Student: The target is SprT-like domain-containing protein from unclassified Candidatus Melainabacteria: MIRYYCTLDLAIIMNKPNKKVIQSEEIYEIYDRLNKHYFNGSLPYIRILWTNTFGHGEWFKQFGDFIALPGKKPFIRLSQKLCSDPKEIARVLYHEMVHFWLYVNKKPWGHTKEFKKKLKEFKLEV

The starting nanobody, numbered sequentially, is: QVQLQESGGGLVQAGGSLRLSCAASGSSIRNLFAGWYRQAPGKQREFVAISYREETDYAGSVKGRFTISRDNAKNTVYLQMNSLEPEDTAVYYCNVLKNYQHYWGQGTQVTVSA

This is the structural model for those sequences.
């Protein structure tokens, strides 16, 4: 199993480069592969941030989210608990990319019927 | 469902201060993005400030003058507005993002006279 190292992104709210956070090029390689395979390369760049806000020492149901704030560029957050598991990163990232795909296409981007249909297309081997 | 009630608006002279409050009900805002937006007559609604846990961000035009804060025990978000300018005159709206939906208050009028 390939071990990934990830750095906590302390500037979760956009527009502040973190001097000590280096974005993992490998997460964007996963993003680009998923984008090409499942979305025909149609999704634009999106900032992907690591966070510990989903993990407070208890088991949590949420490992990622897609955030779109009025007047600001959207972003994806991933739990640091995923950082050593590329298959789980791909699974969670795909989930959030489906939200982003609906958002880019100006559709309701919650857990709609269309969201659930697109989510089911995902296979573990990408 | 989240309900938001803004208060604290009013008329103030340039250089003055106001504190806006946004009381939330129907859900805790502790782990939600909550923020302030404003709309002047004939203009589009614009970003002012956003808060998530201990993180904050501001529009460039209000940095150093406005401060967003939270009181989780009161389920309330605040906007402290100092050194007010006539250009700050607008209806100020509170916003919360929950379950991929934005919730808005009804707004509170802030008027800054020269």
């Amino acid at each position: 199993m390939i071990r990934y190292y990830c750095t906590l992104d302390l500037a979760i709210i956009m527009n502040k480069p973190n001097k000590k956070v280096i974005q993992s090029e490998e997460i964007y390689e996963i993003y680009d592969r998923l984008n090409k395979h499942y979305f025909n390369g149609s999704l634009p760049y999106i900032r992907i941030l690591w966070t510990n806000t989903f993990g407070h020492g208890e088991w949590f149901k949420q490992f990622g989210d897609f955030i779109a704030l009025p007047g600001k560029k959207p972003f994806i957050r991933l739990s640091q608990k995923l950082c050593s598991d590329p298959k789980e990163i791909a699974r969670v990232l795909y989930h959030e990319m489906v939200h982003f795909w609906l958002y880019v296409n100006k559709k309701p981007w919650g857990h709609t019927k269309e969201f659930k249909k697109k989510l089911k297309e995902f296979k573990l081997e990408v | 469902q989240v309900q938001l009630q803004e208060s604290g608006g009013g008329l103030v002279q340039a250089g003055g201060s106001l504190r806006l409050s946004c009381a939330a009900s129907g859900s805790s805002i502790r782990n939600l993005f909550a923020g302030w937006y404003r709309q002047a007559p004939g203009k589009q609604r614009e970003f002012v400030a956003i808060s998530y846990r201990e993180e904050t961000d501001y529009a460039g035009s209000v940095k150093g003058r406005f401060t967003i804060s939270r009181d989780n025990a009161k389920n309330t978000v605040y906007l402290q507005m100092n050194s007010l300018e006539p250009e700050d005159t607008a209806v100020y709206y509170c916003n919360v993002l929950k379950n991929y939906q934005h919730y808005w208050g009804q707004g509170t009028q802030v008027t800054v006279s020269a």

All structures and binding outcomes here are computed predictions, not measurements.

The first step changes the binder with R53S and H102N. What happens?

Tutor: The modelled interface improves, making this the current lead. In CDR2, S53 gives up arginine's contact with target T53. In CDR3, the smaller N102 leaves target L69 but still touches P70 and hydrogen-bonds to the A68 backbone. Binder N95 also reaches P70. Neither change can take the credit alone.

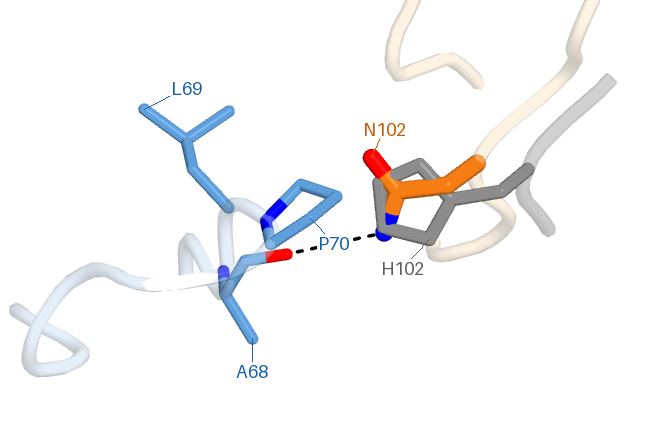
H102N beside target A68, L69 and P70, with the old side chain gray, the new one orange and target residues blue. In every panel, a dashed line is a polar contact in that particular model; some don't hold up in repeat predictions, and the text doesn't count them.

Student: Next come F33Y, Y100I and N102T.

Tutor: The modelled interface deteriorates sharply, and no reliable pose emerges. In the lead, F33 in CDR1 rests against target I67, L69, F75 and R77, while Y100 in CDR3 meets target F66, H99 and W109 through H111. Adding a hydroxyl to one ring, removing the other or disturbing N102's hydrogen bond could each be costly.

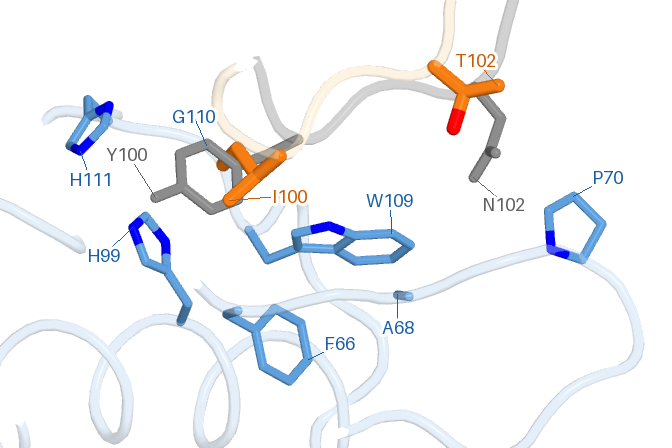
Y100I and N102T near target A68, P70, H99 and W109.

Student: What about Y52N, Y100R and N102H?

Tutor: The modelled interface deteriorates. Y52 hydrogen-bonds to target T53 and R77, whereas the shorter asparagine only grazes R77. R100 retains just H99 and W109 of tyrosine's target partners. H102 recovers target L69 and binder E54 finds target T51, but these gains apparently fall short.

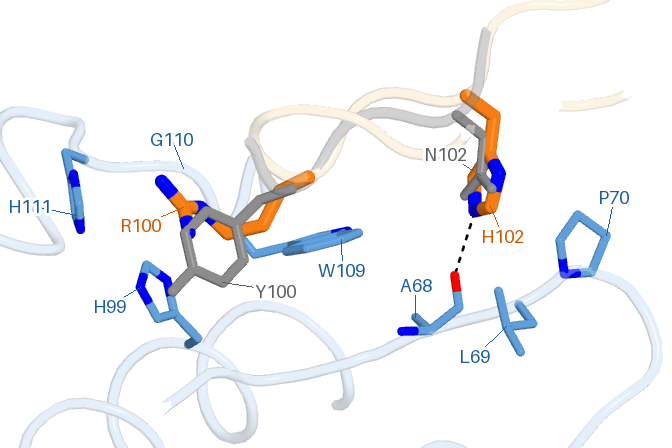
Y100R and N102H with target A68, L69, P70, H99 and W109.

Student: And R30Y with D57F?

Tutor: Here the modelled interface deteriorates despite new contacts. Y30 in CDR1 reaches target H56, and F57 in CDR2 lies against target L10, A11, M14 and N15. However, D57's salt bridge to target K72 is gone, and that charge pair may be worth more than the added packing.

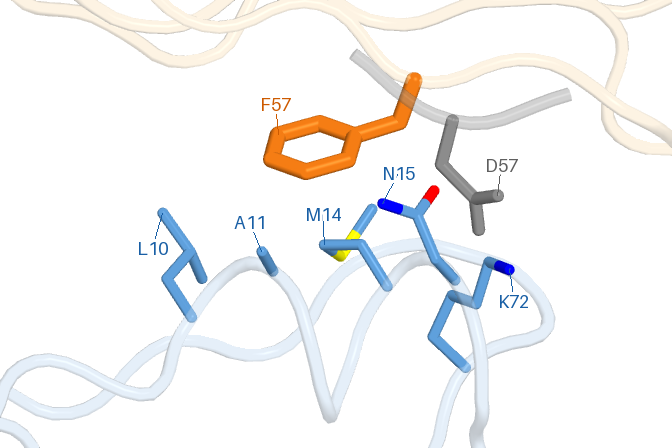
D57F with target L10, A11, M14, N15 and K72.

Student: How do D57L, L97I and N102I fare?

Tutor: The modelled interface deteriorates badly, with the binder's placement uncertain. Leucine cannot form the salt bridge to target K72, nor can isoleucine's side chain hydrogen-bond to target A68. L97 in CDR3 touches target I67 and L69, where a differently branched side chain might fit less well.

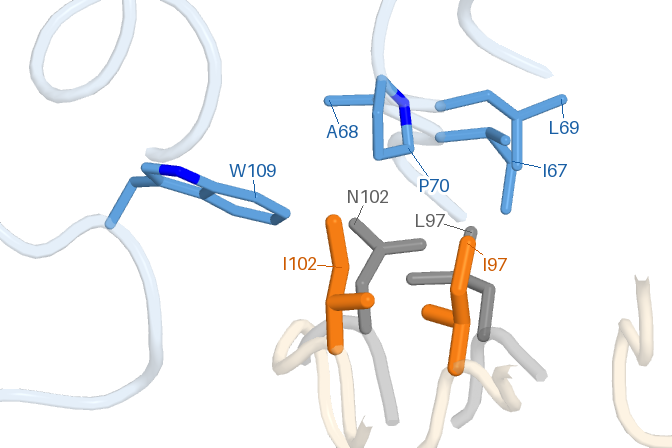
L97I and N102I beside target I67, A68, L69 and P70.

Student: Suppose the changes are F33I and I50P.

Tutor: Then the modelled interface deteriorates, and the pose moves. I33 holds target L69 and R77 but loses I67 and F75, while binder Y52 loses its hydrogen bonds. Neither residue at position 50 contacts the target steadily, though proline could distort the start of CDR2.

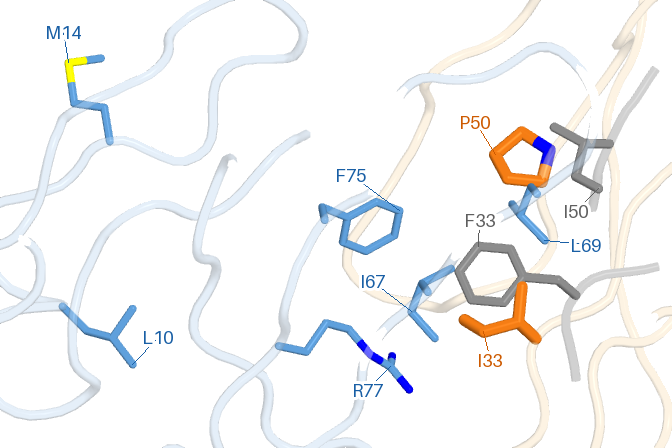
F33I and I50P with target I67, L69, F75 and R77.

Student: What do D57R and Y100F do?

Tutor: They make the modelled interface deteriorate severely, leaving no dependable pose. Arginine puts a positive charge where aspartate pairs with the positive target K72, so repulsion is plausible. F100 keeps the ring but drops the hydroxyl, whose importance this pair cannot establish.

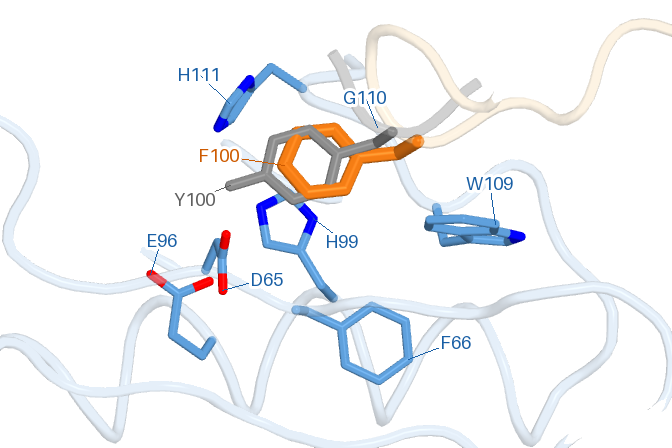
Y100F near target F66, H99, W109 and H111.

Student: Now Y52Q, E55V and Y100N.

Tutor: The modelled interface improves, and this becomes the current lead. Q52 keeps a hydrogen bond to target R77 while letting go of T53. N100 hydrogen-bonds to target H99 and the F66 backbone, and stays against W109 and G110. E55 only brushes target L10, and V55 has no lasting partner. Binder F33 loses target F75. Well-placed amides seem able to replace both tyrosines, although their separate effects are unknown.

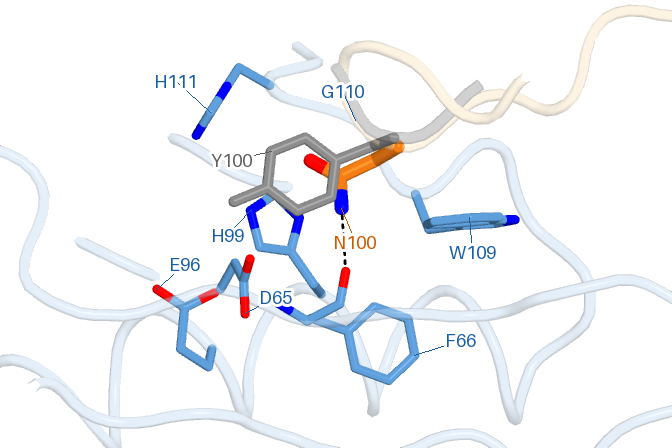
Y100N among target F66, H99, W109 and G110.

Student: The next step has V55S, D57G and N102Y.

Tutor: It brings a large deterioration in the modelled interface. S55 touches target L10, and Y102 keeps the A68 hydrogen bond while spreading over target A68, L69, P70 and W109. But glycine forfeits the K72 salt bridge, and binder N100 loses its bond to target F66. Those losses may outweigh the broader coverage.

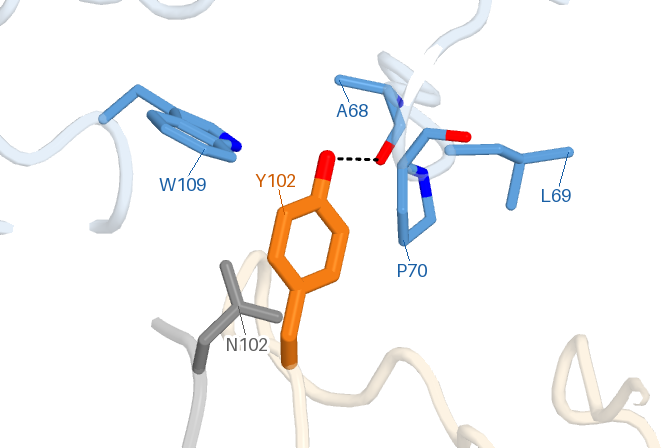
N102Y against target A68, L69, P70 and W109.

Student: What follows from N31W, F33W and Q101I?

Tutor: The modelled interface deteriorates steeply, without a trustworthy pose. In the lead, N31 touches target W59, F33 sits against target I67, L69 and R77, and Q101 skims target W109. The bulky tryptophans might crowd the CDR1 side of the interface.

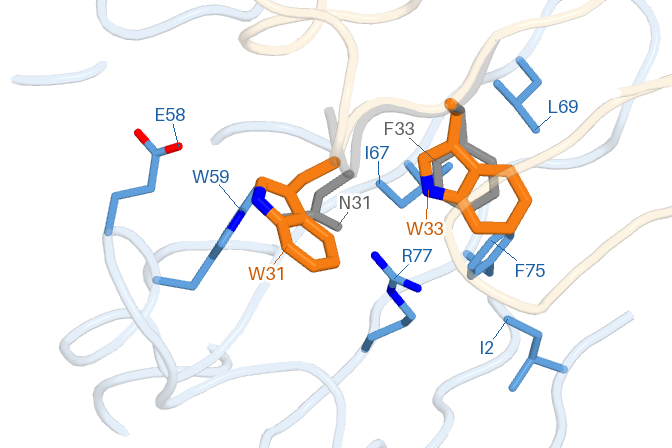
F33W and N31W laid onto the earlier design's pose, near target W59, I67, L69 and R77.

Student: And S53R together with N102W?

Tutor: The modelled interface deteriorates greatly, and the binder has no convincing placement. S53 has no steady target partner to lose, while N102 contacts target A68 and P70. Both replacements are much larger, but the contacts do not reveal which causes trouble.

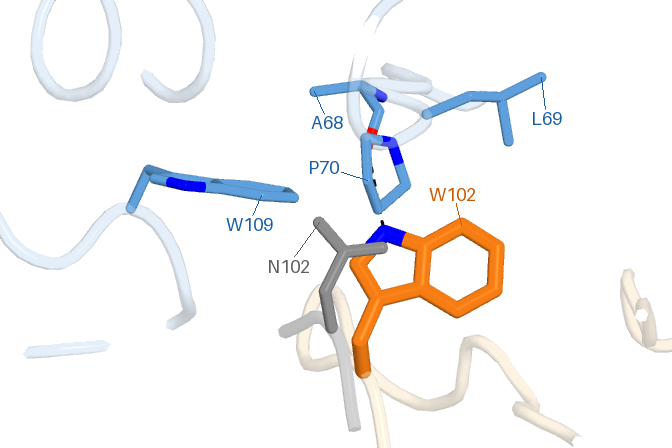
N102W beside target A68, L69, P70 and W109.

Student: How about V55H and L97E?

Tutor: Again the modelled interface deteriorates heavily, with the pose in doubt. V55 makes no regular contact, so suspicion falls more on L97E, which brings a charge to the nonpolar target I67 and L69. Burying a carboxylate without a partner is generally expensive.

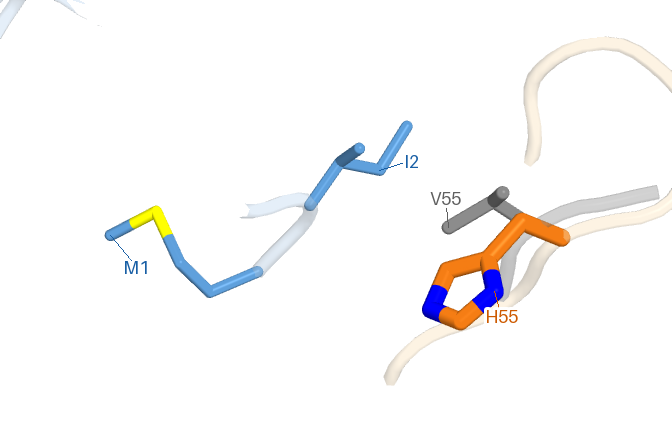
V55H laid onto the earlier design's pose, with target M1 and I2.

Student: Then F33P, D57S and N100S?

Tutor: The modelled interface deteriorates drastically, and no pose is credible. Proline removes the ring that meets target I67, L69 and R77. S57 has no charge to offer target K72, and S100 may be too short to bond with target H99 and F66.

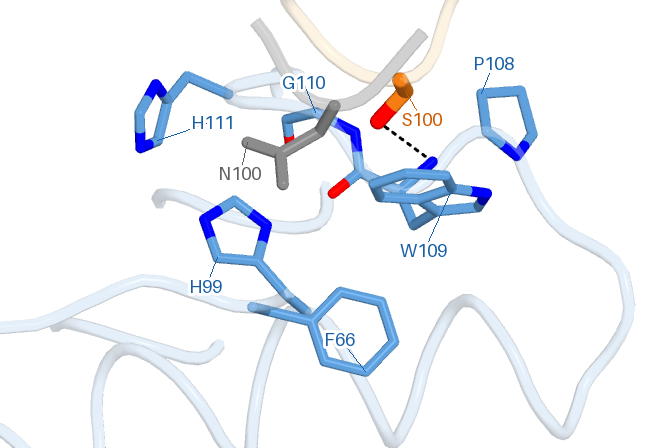
N100S near target F66, H99, W109 and G110.

Student: What happens with N95M and N102W?

Tutor: The modelled interface improves greatly, giving a new current lead. M95 in CDR3 keeps the contact with target P70, now through a flexible, nonpolar side chain suited to proline's ring. W102 preserves the hydrogen bond to the target A68 backbone and extends from P70 across A68, L69 and W109. Tryptophan offers both an NH donor and a broad face. Since N102W also appears in the unfavorable step with S53R, its value may depend on the accompanying change.

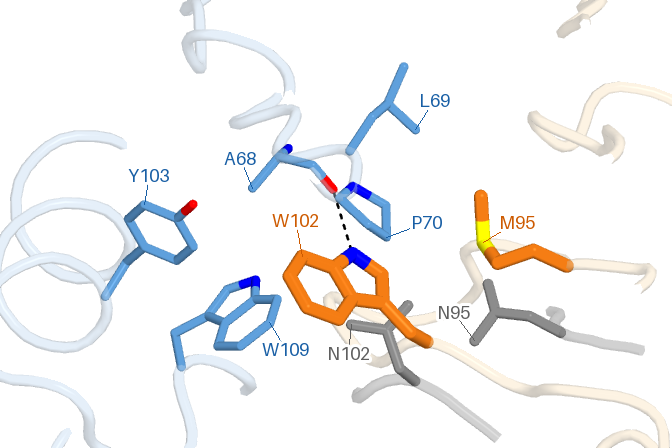
N102W and N95M with target A68, L69, P70 and W109.

Student: Next are F33K, V55T and T56S.

Tutor: The modelled interface deteriorates sharply, with no reliable pose. V55 just grazes target M14 and T56 has no steady partner, so F33K is the likelier cause. It replaces a ring with a positive charge beside the nonpolar I67 and L69 and the positive R77 of the target.

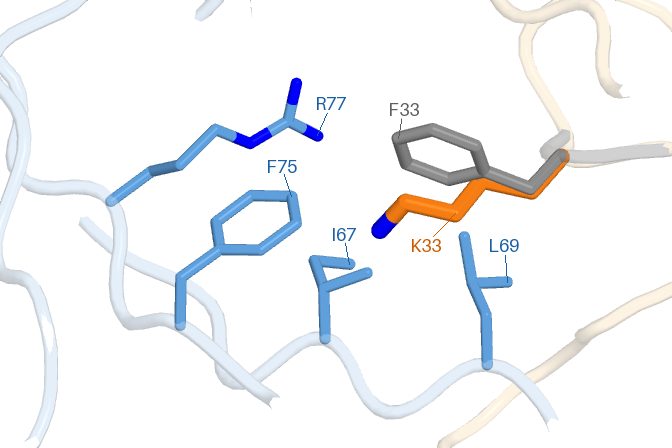
F33K laid onto the earlier design's pose, beside target I67, L69, F75 and R77.

Student: What about N99R and W102R?

Tutor: The modelled interface deteriorates by a wide margin. Position 99 stays peripheral, brushing target H111 instead of G110. R102 still hydrogen-bonds to target A68 and touches P70 and W109, but loses the packing against A68 and L69. This suggests the hydrogen bond alone cannot stand in for tryptophan's broad surface.

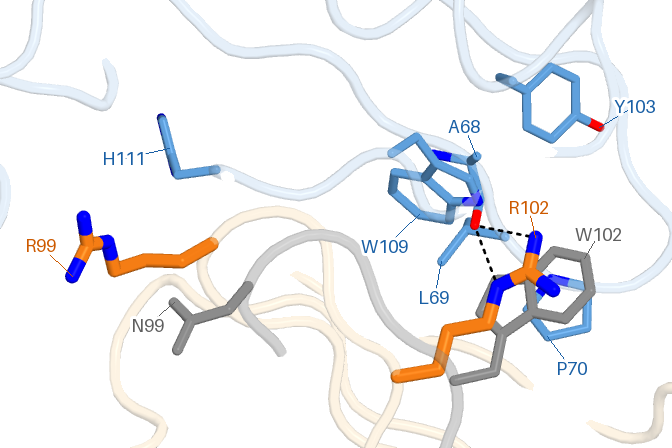
W102R and N99R near target A68, L69, P70, W109 and H111.

Student: And F33I with D57N?

Tutor: The modelled interface deteriorates severely as the binder shifts. I33 retains only target I67. N57, shaped like aspartate but neutral, loses target K72, which suggests the charge matters. Binder N31, M95 and L97 also lose target W59, P70 and L69, respectively.

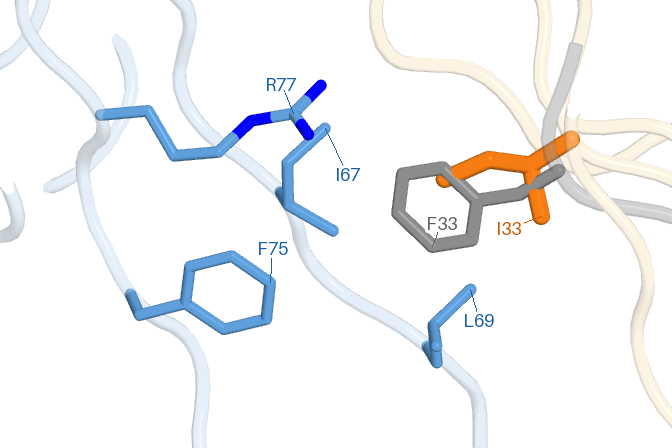
F33I with target I67, L69, F75 and R77.

Student: Which design is best overall?

Tutor: The current lead, carrying Y52Q, R53S, E55V, N95M, Y100N and H102W relative to the start. Its modelled interface is confidently predicted and much improved: QVQLQESGGGLVQAGGSLRLSCAASGSSIRNLFAGWYRQAPGKQREFVAISQSEVTDYAGSVKGRFTISRDNAKNTVYLQMNSLEPEDTAVYYCMVLKNNQWYWGQGTQVTVSA

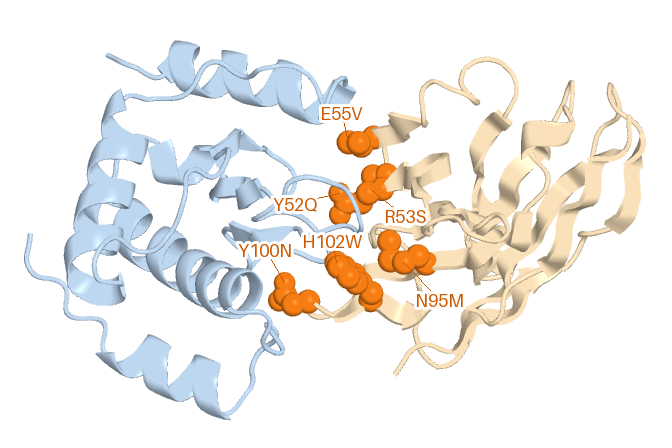
The final complex, target pale blue and binder pale orange, with side chains that differ from the start as orange spheres.

Student: So what does this target want from a binder?

Tutor: The predictions favor close, largely nonpolar coverage of target I67 through P70, where a strand runs into a loop. Binder F33 and L97 cover I67 and L69, with I50 also on L69. M95, W102 and framework Y37 and W104 surround P70. At 102, they favor a broad ring that can also hydrogen-bond to the A68 backbone, here paired with methionine at 95.

Around that core, they favor polar partners: negative D57 for target K72, which framework F47 also touches, Q52 for target R77, and N100 for H99 in a target helix and the nearby W109.

They argue against replacing F33 or D57, since every step doing either fares worse, and against charges at 33, 97 or 102. Because the changes come in groups, these preferences are inferences, but extra contacts elsewhere never make up for a step that loses the K72 salt bridge.